# Side-chain changes in a minibinder against a Rhodobacterales diguanylate cyclase

The target is a diguanylate cyclase from Rhodobacterales, or possibly one domain of it.

Target sequence: MCMLLTTSLMRLCHPFLLNLFVLELSKLPDFSTLAEEIDAALLSHVAWKHRLRTAALSQEFSIPVHEIASDTFCRFGQWIASLNPDEQRSYYFERVKTLHSEFHIKAGAIAQMLADGDTATALAALNGVDYNLKSKELASALMEWKASS

Starting binder: SREEIISEIDDLIFAAEVAQYIFESRAKRAGLSKEAQEALDRAFDALIEFLKELREEVKKLPEQ

Modelled complex:
């Protein structure tokens, strides 16, 4: 009884809660400043894990692996490409750029596993140390960059 | 499985922590009172604590 109820609430609430946080935060007034772009990047990159898990659990097979693996297809990747040379010379920028690229490589590898139909391996990778450490490293680097600004 | 549910709870905790960081930063920038900032912190702390408690309850369930 308790386990079944907990499982049902988790699956119904988890996608809904994450979507609510993402939707509500994306509706806040937003001017394209460094702080606001970093906040958007934090939210969007947390959302990638949810997207990949949902695709795995729903057995979705049409997965845009190329777009997921590319650090230039997302809003943040496009924004950092638009920065002027002075903004691109900071230690914080370079660290975030590297971690962001590495994150997309790892997310793309999982998306490729899903595209290959290897759902079990994809779910194991999503729960694994490698993906989750990179995700937290990127989040920390984004927070440090914001704090330095 | 039990492990998958635990992983999903951990994802929610991480997302809530990121959201807390963002809202706390924005509240401070907007000049909200210290009382309002503390109320925001308490709401997120309560949510995160609930998720952590839920995680511990799931760990106690028998594996299916």
């Amino acid at each position: 009884m308790c386990m079944l109820l907990t499982t049902s609430l988790m699956r119904l609430c988890h996608p809904f809660l994450l979507n609510l946080f993402v939707l509500e935060l994306s509706k806040l007034p937003d001017f394209s400043t460094l702080a606001e772009e970093i906040d958007a990047a934090l939210l969007s990159h947390v959302a990638w894990k949810h997207r990949l898990r949902t695709a795995a659990l729903s057995q979705e097979f049409s997965i845009p692996v190329h777009e997921i693996a590319s650090d230039t297809f997302c809003r943040f990747g496009q924004w950092i490409a638009s920065l002027n040379p002075d903004e691109q010379r900071s230690y914080y920028f370079e660290r975030v750029k590297t971690l962001h690229s590495e994150f997309h490589i790892k997310a793309g590898a999982i998306a490729q596993m899903l595209a290959d139909g290897d759902t079990a391996t994809a779910l194991a990778a999503l729960n694994g140390v490698d993906y989750n450490l990179k995700s937290k490293e990127l989040a920390s680097a984004l927070m440090e960059w914001k704090a330095s600004s | 499985s039990r492990e998958e549910i635990i992983s999903e709870i951990d994802d929610l905790i991480f997302a809530a922590e990121v959201a807390q960081y963002i809202f706390e930063s924005r509240a401070k920038r907007a000049g909200l009172s210290k009382e309002a900032q503390e109320a925001l912190d308490r709401a997120f702390d309560a949510l995160i604590e609930f998720l952590k408690e839920l995680r511990e309850e799931v760990k106690k369930l028998p594996e299916q």

All structures here are computed, and every effect on binding is judged from those models rather than measured.

Mutant 1 changes the binder's first helix with I9A and F14G. I9 has no steady partner, while F14 lies against target V46, K136 and A139. The pair is predicted to weaken binding. The model cannot place this mutant reliably, but glycine removes a large contact surface and favors helices poorly, making F14G the likelier cause.

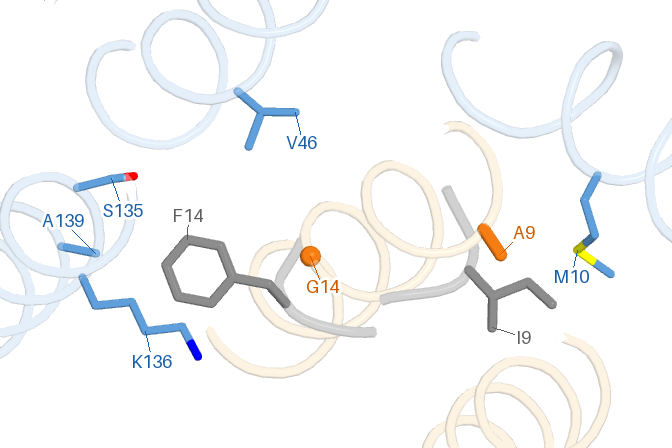
F14G and I9A near target M10, V46, K136 and A139, with old side chains gray, new ones orange and target residues blue. Here and below, any dashes link polar atoms that lie close in one sampled model; the discussion ignores those that don't recur across predictions.

Mutant 2 combines F23W, L47A and L54T. F23 touches target L25 and L28, and the two binder leucines, in the second helix, make no regular contact. Predicted affinity is about the same. The docking is too uncertain to show where the larger ring goes, and the starting binder remains the parent sequence.

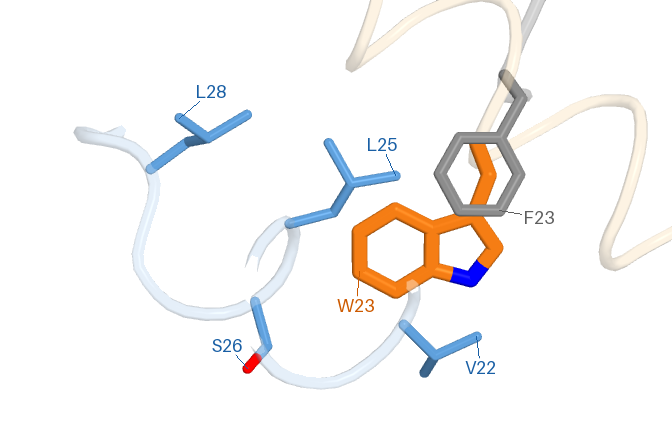
F23W beside target V22, L25 and L28.

Mutant 3 carries I5V and I22M. I5 meets target M10, and I22 sits against target D39, L42 and L43. These changes are computed to be unfavorable. No dependable binding mode emerges, though a shorter side chain at 5 or a more flexible one at 22 could loosen hydrophobic packing.

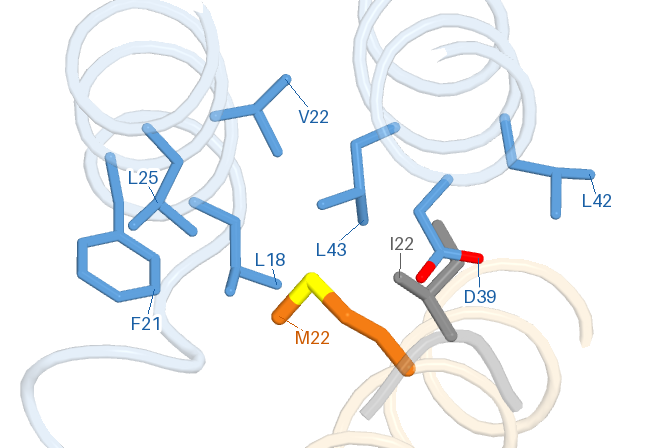
I22M among target L25, D39, L42 and L43.

Mutant 4 pairs F14G with L54I, changing the ring that covers target V46, K136 and A139 and a leucine with no steady partner. It ranks lower than the parent sequence. Its placement is unresolved, but two setbacks sharing F14G suggest that the ring matters, even though neither tests it alone.

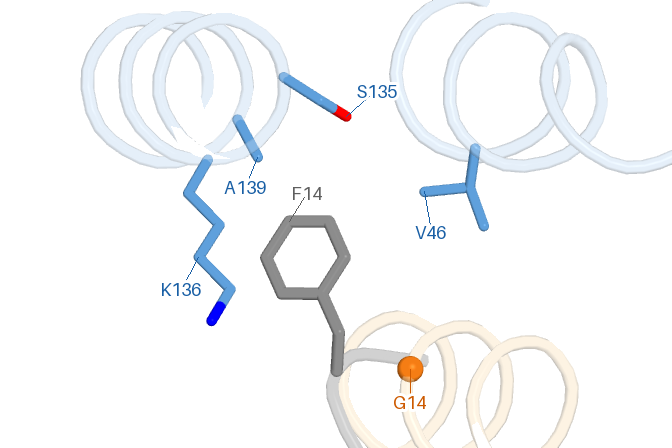
F14G opposite target V46, S135, K136 and A139.

Mutant 5 introduces S7V, E8D and R29N. S7 hydrogen-bonds to target R53 and N127, E8 rests against R53, and R29 lies near the similarly charged target K146. Predicted affinity holds roughly steady. V7 touches N127 without hydrogen bonding, D8 forms a salt bridge with R53, and N29 grazes target D30. Polar gains and losses may offset each other, and the changes are not kept.

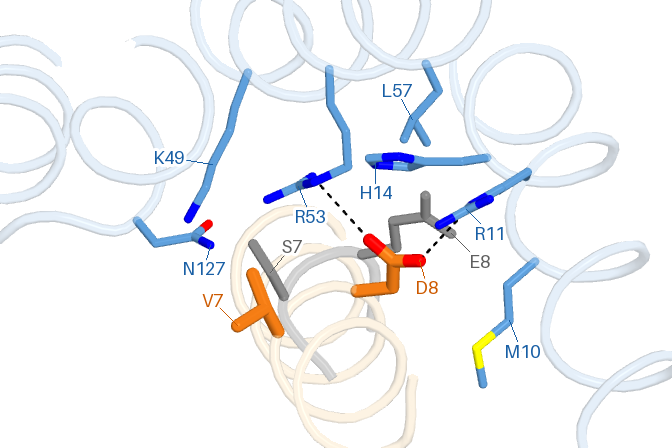
S7V and E8D near target K49, R53 and N127.

Mutant 6 is S7E alone, replacing the serine that hydrogen-bonds to target R53 and N127. It ranks level with the parent sequence. An acid might be expected to suit the nearby arginine, but the modelled complex is too doubtful to show any pairing.

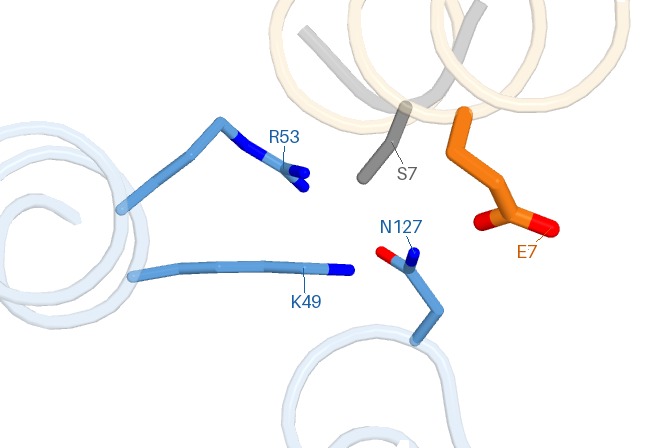
S7E near target K49, R53 and N127.

Mutant 7 makes the single change Y21F. Y21 lies against target L42, M143 and K146 and hydrogen-bonds to the M143 backbone. The change is predicted to strengthen binding greatly. The phenylalanine keeps the same neighbors without the hydrogen bond, and the binder shifts: V18 reaches M143 and R29 bonds to the K146 backbone, although R26 nears the positive charge of K146 and F23 leaves target L28. Removing the hydroxyl probably lets the ring settle better on this largely nonpolar patch. This becomes the parent sequence.

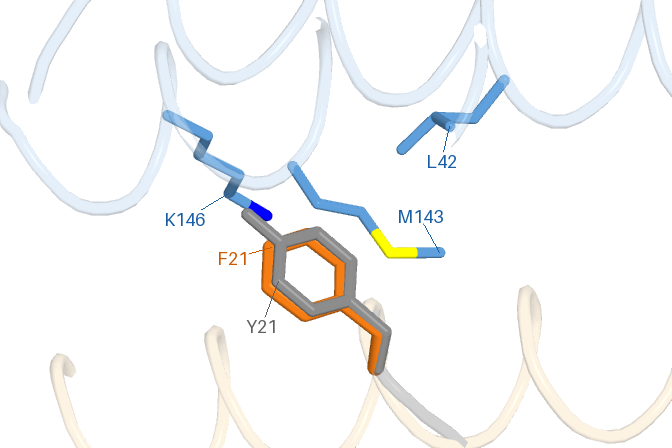
Y21F with target L42, M143 and K146, the old binder laid onto the new pose.

Mutant 8 has D11N, S25G and A46M. D11 forms salt bridges with target K49 and R53, S25 only brushes target K146, and binder A46 has no lasting contact. Predicted affinity decreases. N11 hydrogen-bonds to K49 but loses the salt bridges, while G25 and M46 find no partners. The binder moves, and R29 lets go of K146. Although E8 now pairs with R53, losing the charge at 11 is a plausible cause, as is placing glycine in a helix.

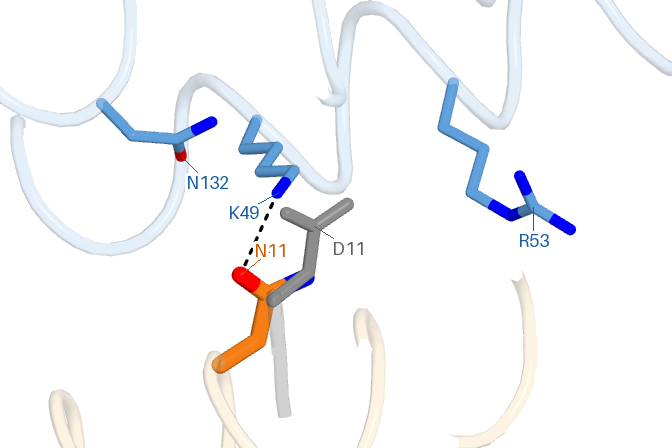
D11N facing target K49, R53 and N132.

Mutant 9 brings together L12A, A15V and E57A. Of the old residues, only A15 reaches the target consistently, with a light touch on V46. The set is expected to enhance affinity. V15 nestles against target H14 and V46, A12 skims target L17, and A57 stays clear. Better filling by valine is a reasonable explanation, though it is not tested separately. All three changes enter the parent sequence.

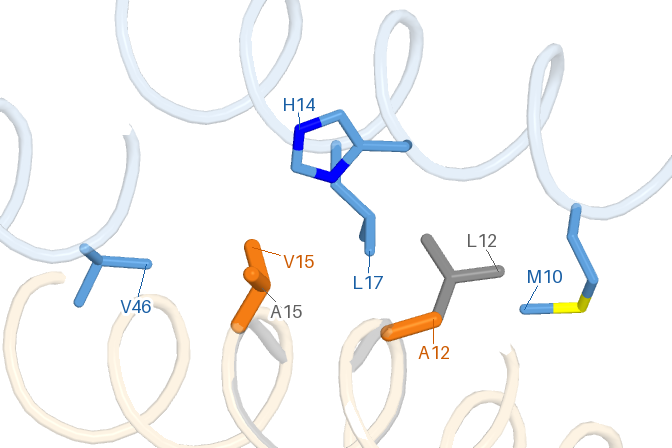
A15V and L12A near target H14, L17 and V46, the old binder laid onto the new pose.

Mutant 10 tries F14H and A30T. F14 covers target V46, K136 and A139, while binder A30 makes only glancing contact with target F31. Predicted affinity decreases sharply. H14 on the binder retains V46 and K136 but loses A139, and T30 meets target P29. A smaller, more polar ring probably suits this surface poorly. Together with the glycine mutants, this points to a need for hydrophobic bulk at 14.

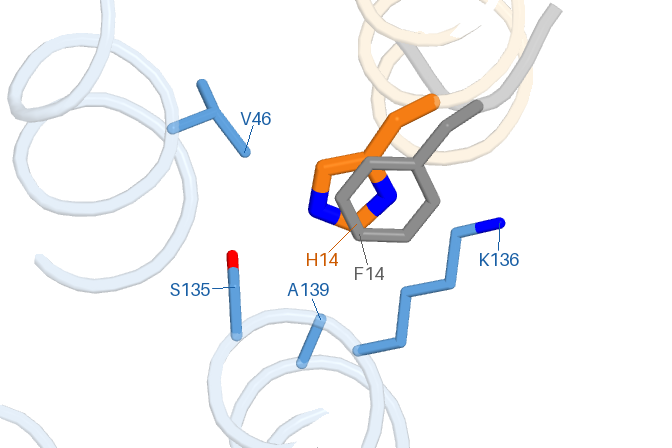
F14H against target V46, K136 and A139.

Mutant 11 combines I5F, F21H and R26L. I5 touches target M3 and T6, and binder F21 lies on target L42, M143 and K146. R26 contacts target L28 and F31 and forms a salt bridge with target D39. The combination is computed to be strongly unfavorable. F5 and L26 lose their partners, and H21 gives up L42 while hydrogen-bonding to K146. As the binder shifts, R29 turns to D39 and drops its hydrogen bonds to K146 and target S149. Histidine, like tyrosine, may be too polar at 21, but the other losses could matter as much.

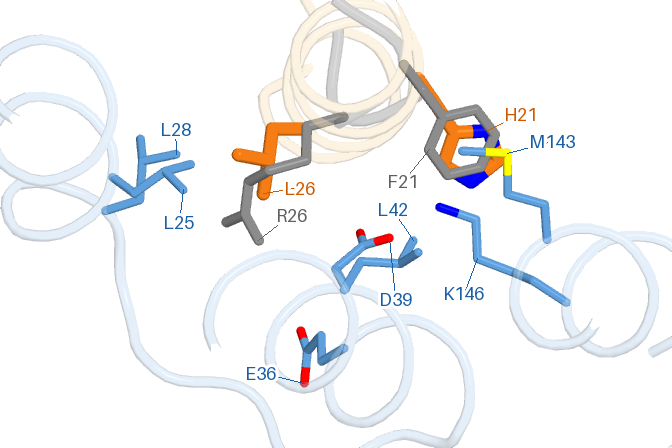
R26L and F21H near target L28, D39, L42, M143 and K146.

Mutant 12 is L61S, in the binder's C-terminal tail, where the leucine touches target M3. This change is expected to reduce affinity. Serine makes no lasting contact, the binder repositions, and distant R29 loses its hydrogen bonds to target K146 and S149. The leucine may help hold this end of the binder in place through its nonpolar contact.

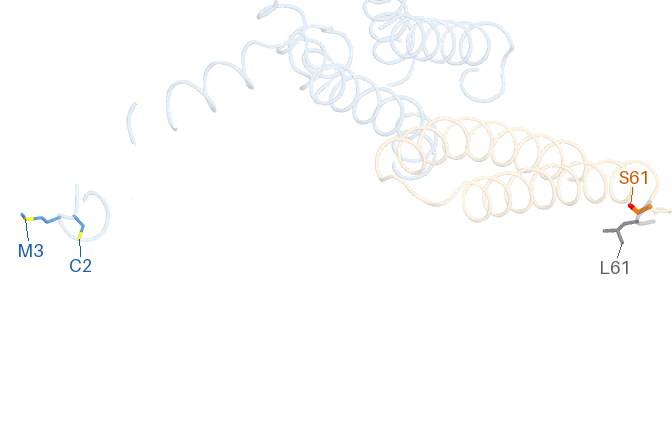
L61S beside target C2 and M3.

Mutant 13 is A16L, at a first-helix position with no regular target partner. Little change in binding is predicted, and the parent sequence stays. The leucine also fails to engage the target. R29 again loses its hydrogen bonds to target K146 and S149, so their loss alone seems unlikely to explain the result for L61S.

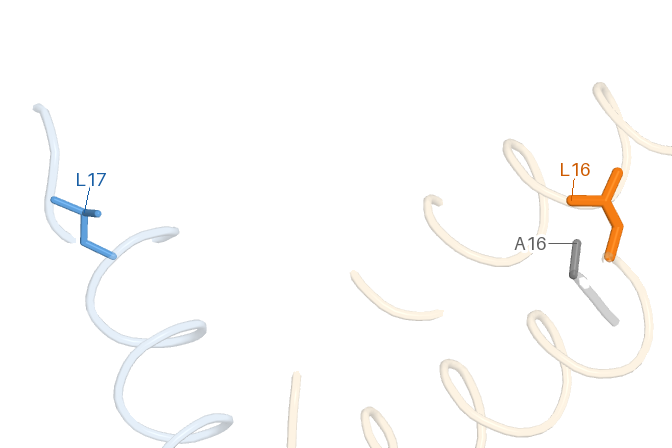
A16L near target L17.

Mutant 14 carries V18I and L40I. V18 sits among target L42, V46 and M143, whereas L40, in the second helix, has no steady contact. It ranks higher. I18 keeps the same neighbors, F14 adds a contact with target S135, and I40 remains off the interface. The extra carbon at 18 may fill the hydrophobic patch more fully, though an indirect effect of I40 is possible. Both changes join the parent sequence.

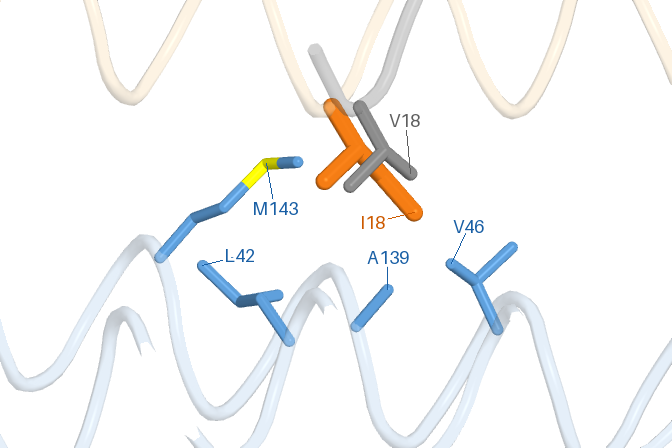
V18I among target L42, V46, A139 and M143.

Mutant 15 introduces E8L, S25T and F44Y. E8 touches target M10 and forms a salt bridge with target R53, S25 hydrogen-bonds to target K146, and F44 meets target F21. The set is computed to be about neutral and is not kept. L8 spreads over target T6, L9, M10 and R53, and T25 preserves the hydrogen bond. Y44 disengages, and I18 loses target L42. New packing at 8 may compensate for the lost salt bridge and contacts.

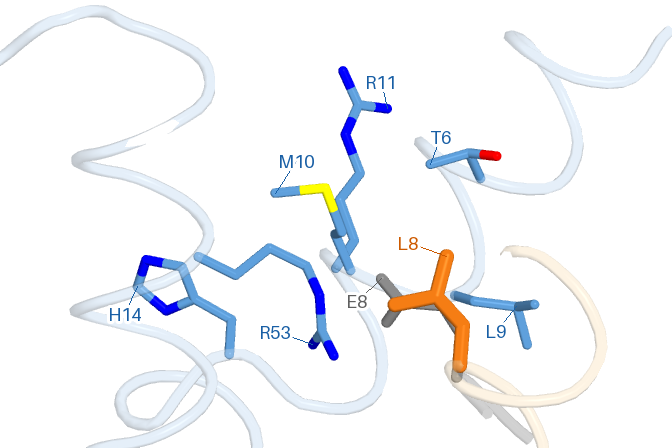
E8L near target T6, L9, M10 and R53.

Mutant 16 makes the polar changes F23H, L54E and V58S. F23 rests on target F21, E24 and L25, L54 touches target M10, and V58 has no steady partner. They are predicted to weaken binding. None of the new side chains holds a target contact, and I18 no longer reaches target L42. Lost hydrophobic packing at 23 and 54 is the likely reason, although poorer packing between the binder's helices could contribute.

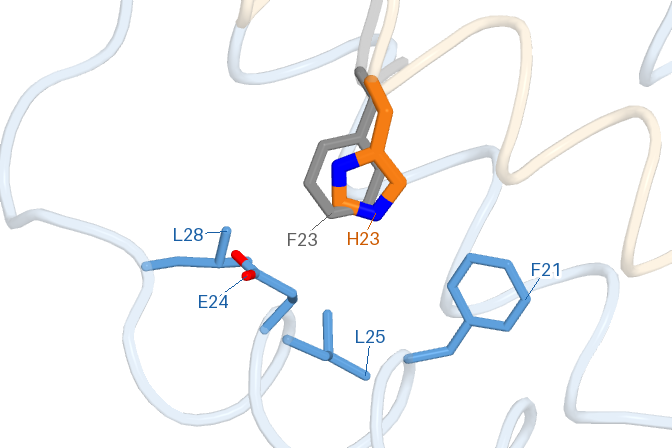
F23H beside target F21, E24, L25 and L28.

Mutant 17 pairs I5R with I6V. I5 lies against target T6 and T7, while I6 has no consistent contact. Predicted affinity is essentially unchanged, so neither change is kept. Neither new residue engages the target, and F14 loses its touch on target S135. The contacts at position 5 therefore appear dispensable in this parent sequence.

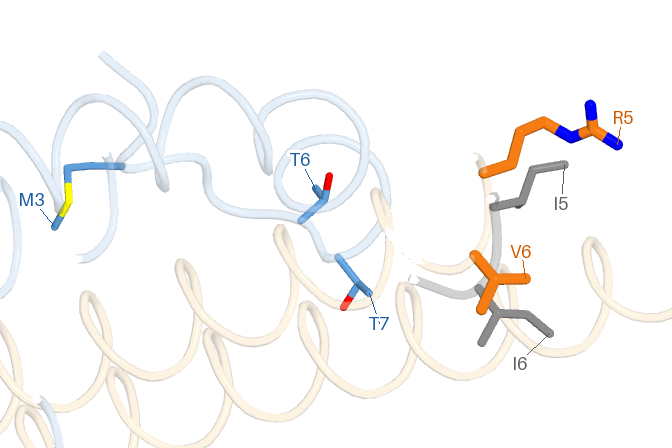
I5R and I6V near target M3, T6 and T7.

The best design is mutant 14, which carries L12A, A15V, V18I, Y21F, L40I and E57A. It ranks far higher than the starting binder, and its interface is predicted with confidence.

Final binder: SREEIISEIDDAIFVAEIAQFIFESRAKRAGLSKEAQEAIDRAFDALIEFLKELREAVKKLPEQ

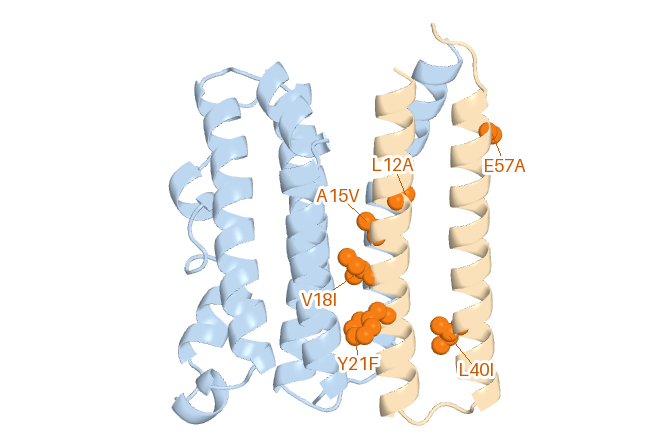
The final complex, with the target pale blue, the binder pale orange and side chains that differ from the start as orange spheres.

The predictions favor a hydrophobic face on the binder's first helix, with F14, I18, F21 and I22 covering target L42, L43, V46, A139 and M143. The clearest preference is for phenylalanine over tyrosine at 21. Position 14 appears to need a large nonpolar ring, while valine at 15 and isoleucine at 18 are supported as parts of favorable combinations. Nonpolar binder residues also suit the flanks, with V15, F23 and F44 on target F21, L54 on target M10, and L61 on target M3.

Around this core, the models favor keeping binder D11 paired with target K49 and R53, and binder R26 with target D39, although neither is tested alone. Binder positions 5, 7, 8, 16 and 29 look more tolerant. The predictions argue against glycine or histidine at 14, polar rings at 21, serine at 61, and making 23, 54 and 58 polar together.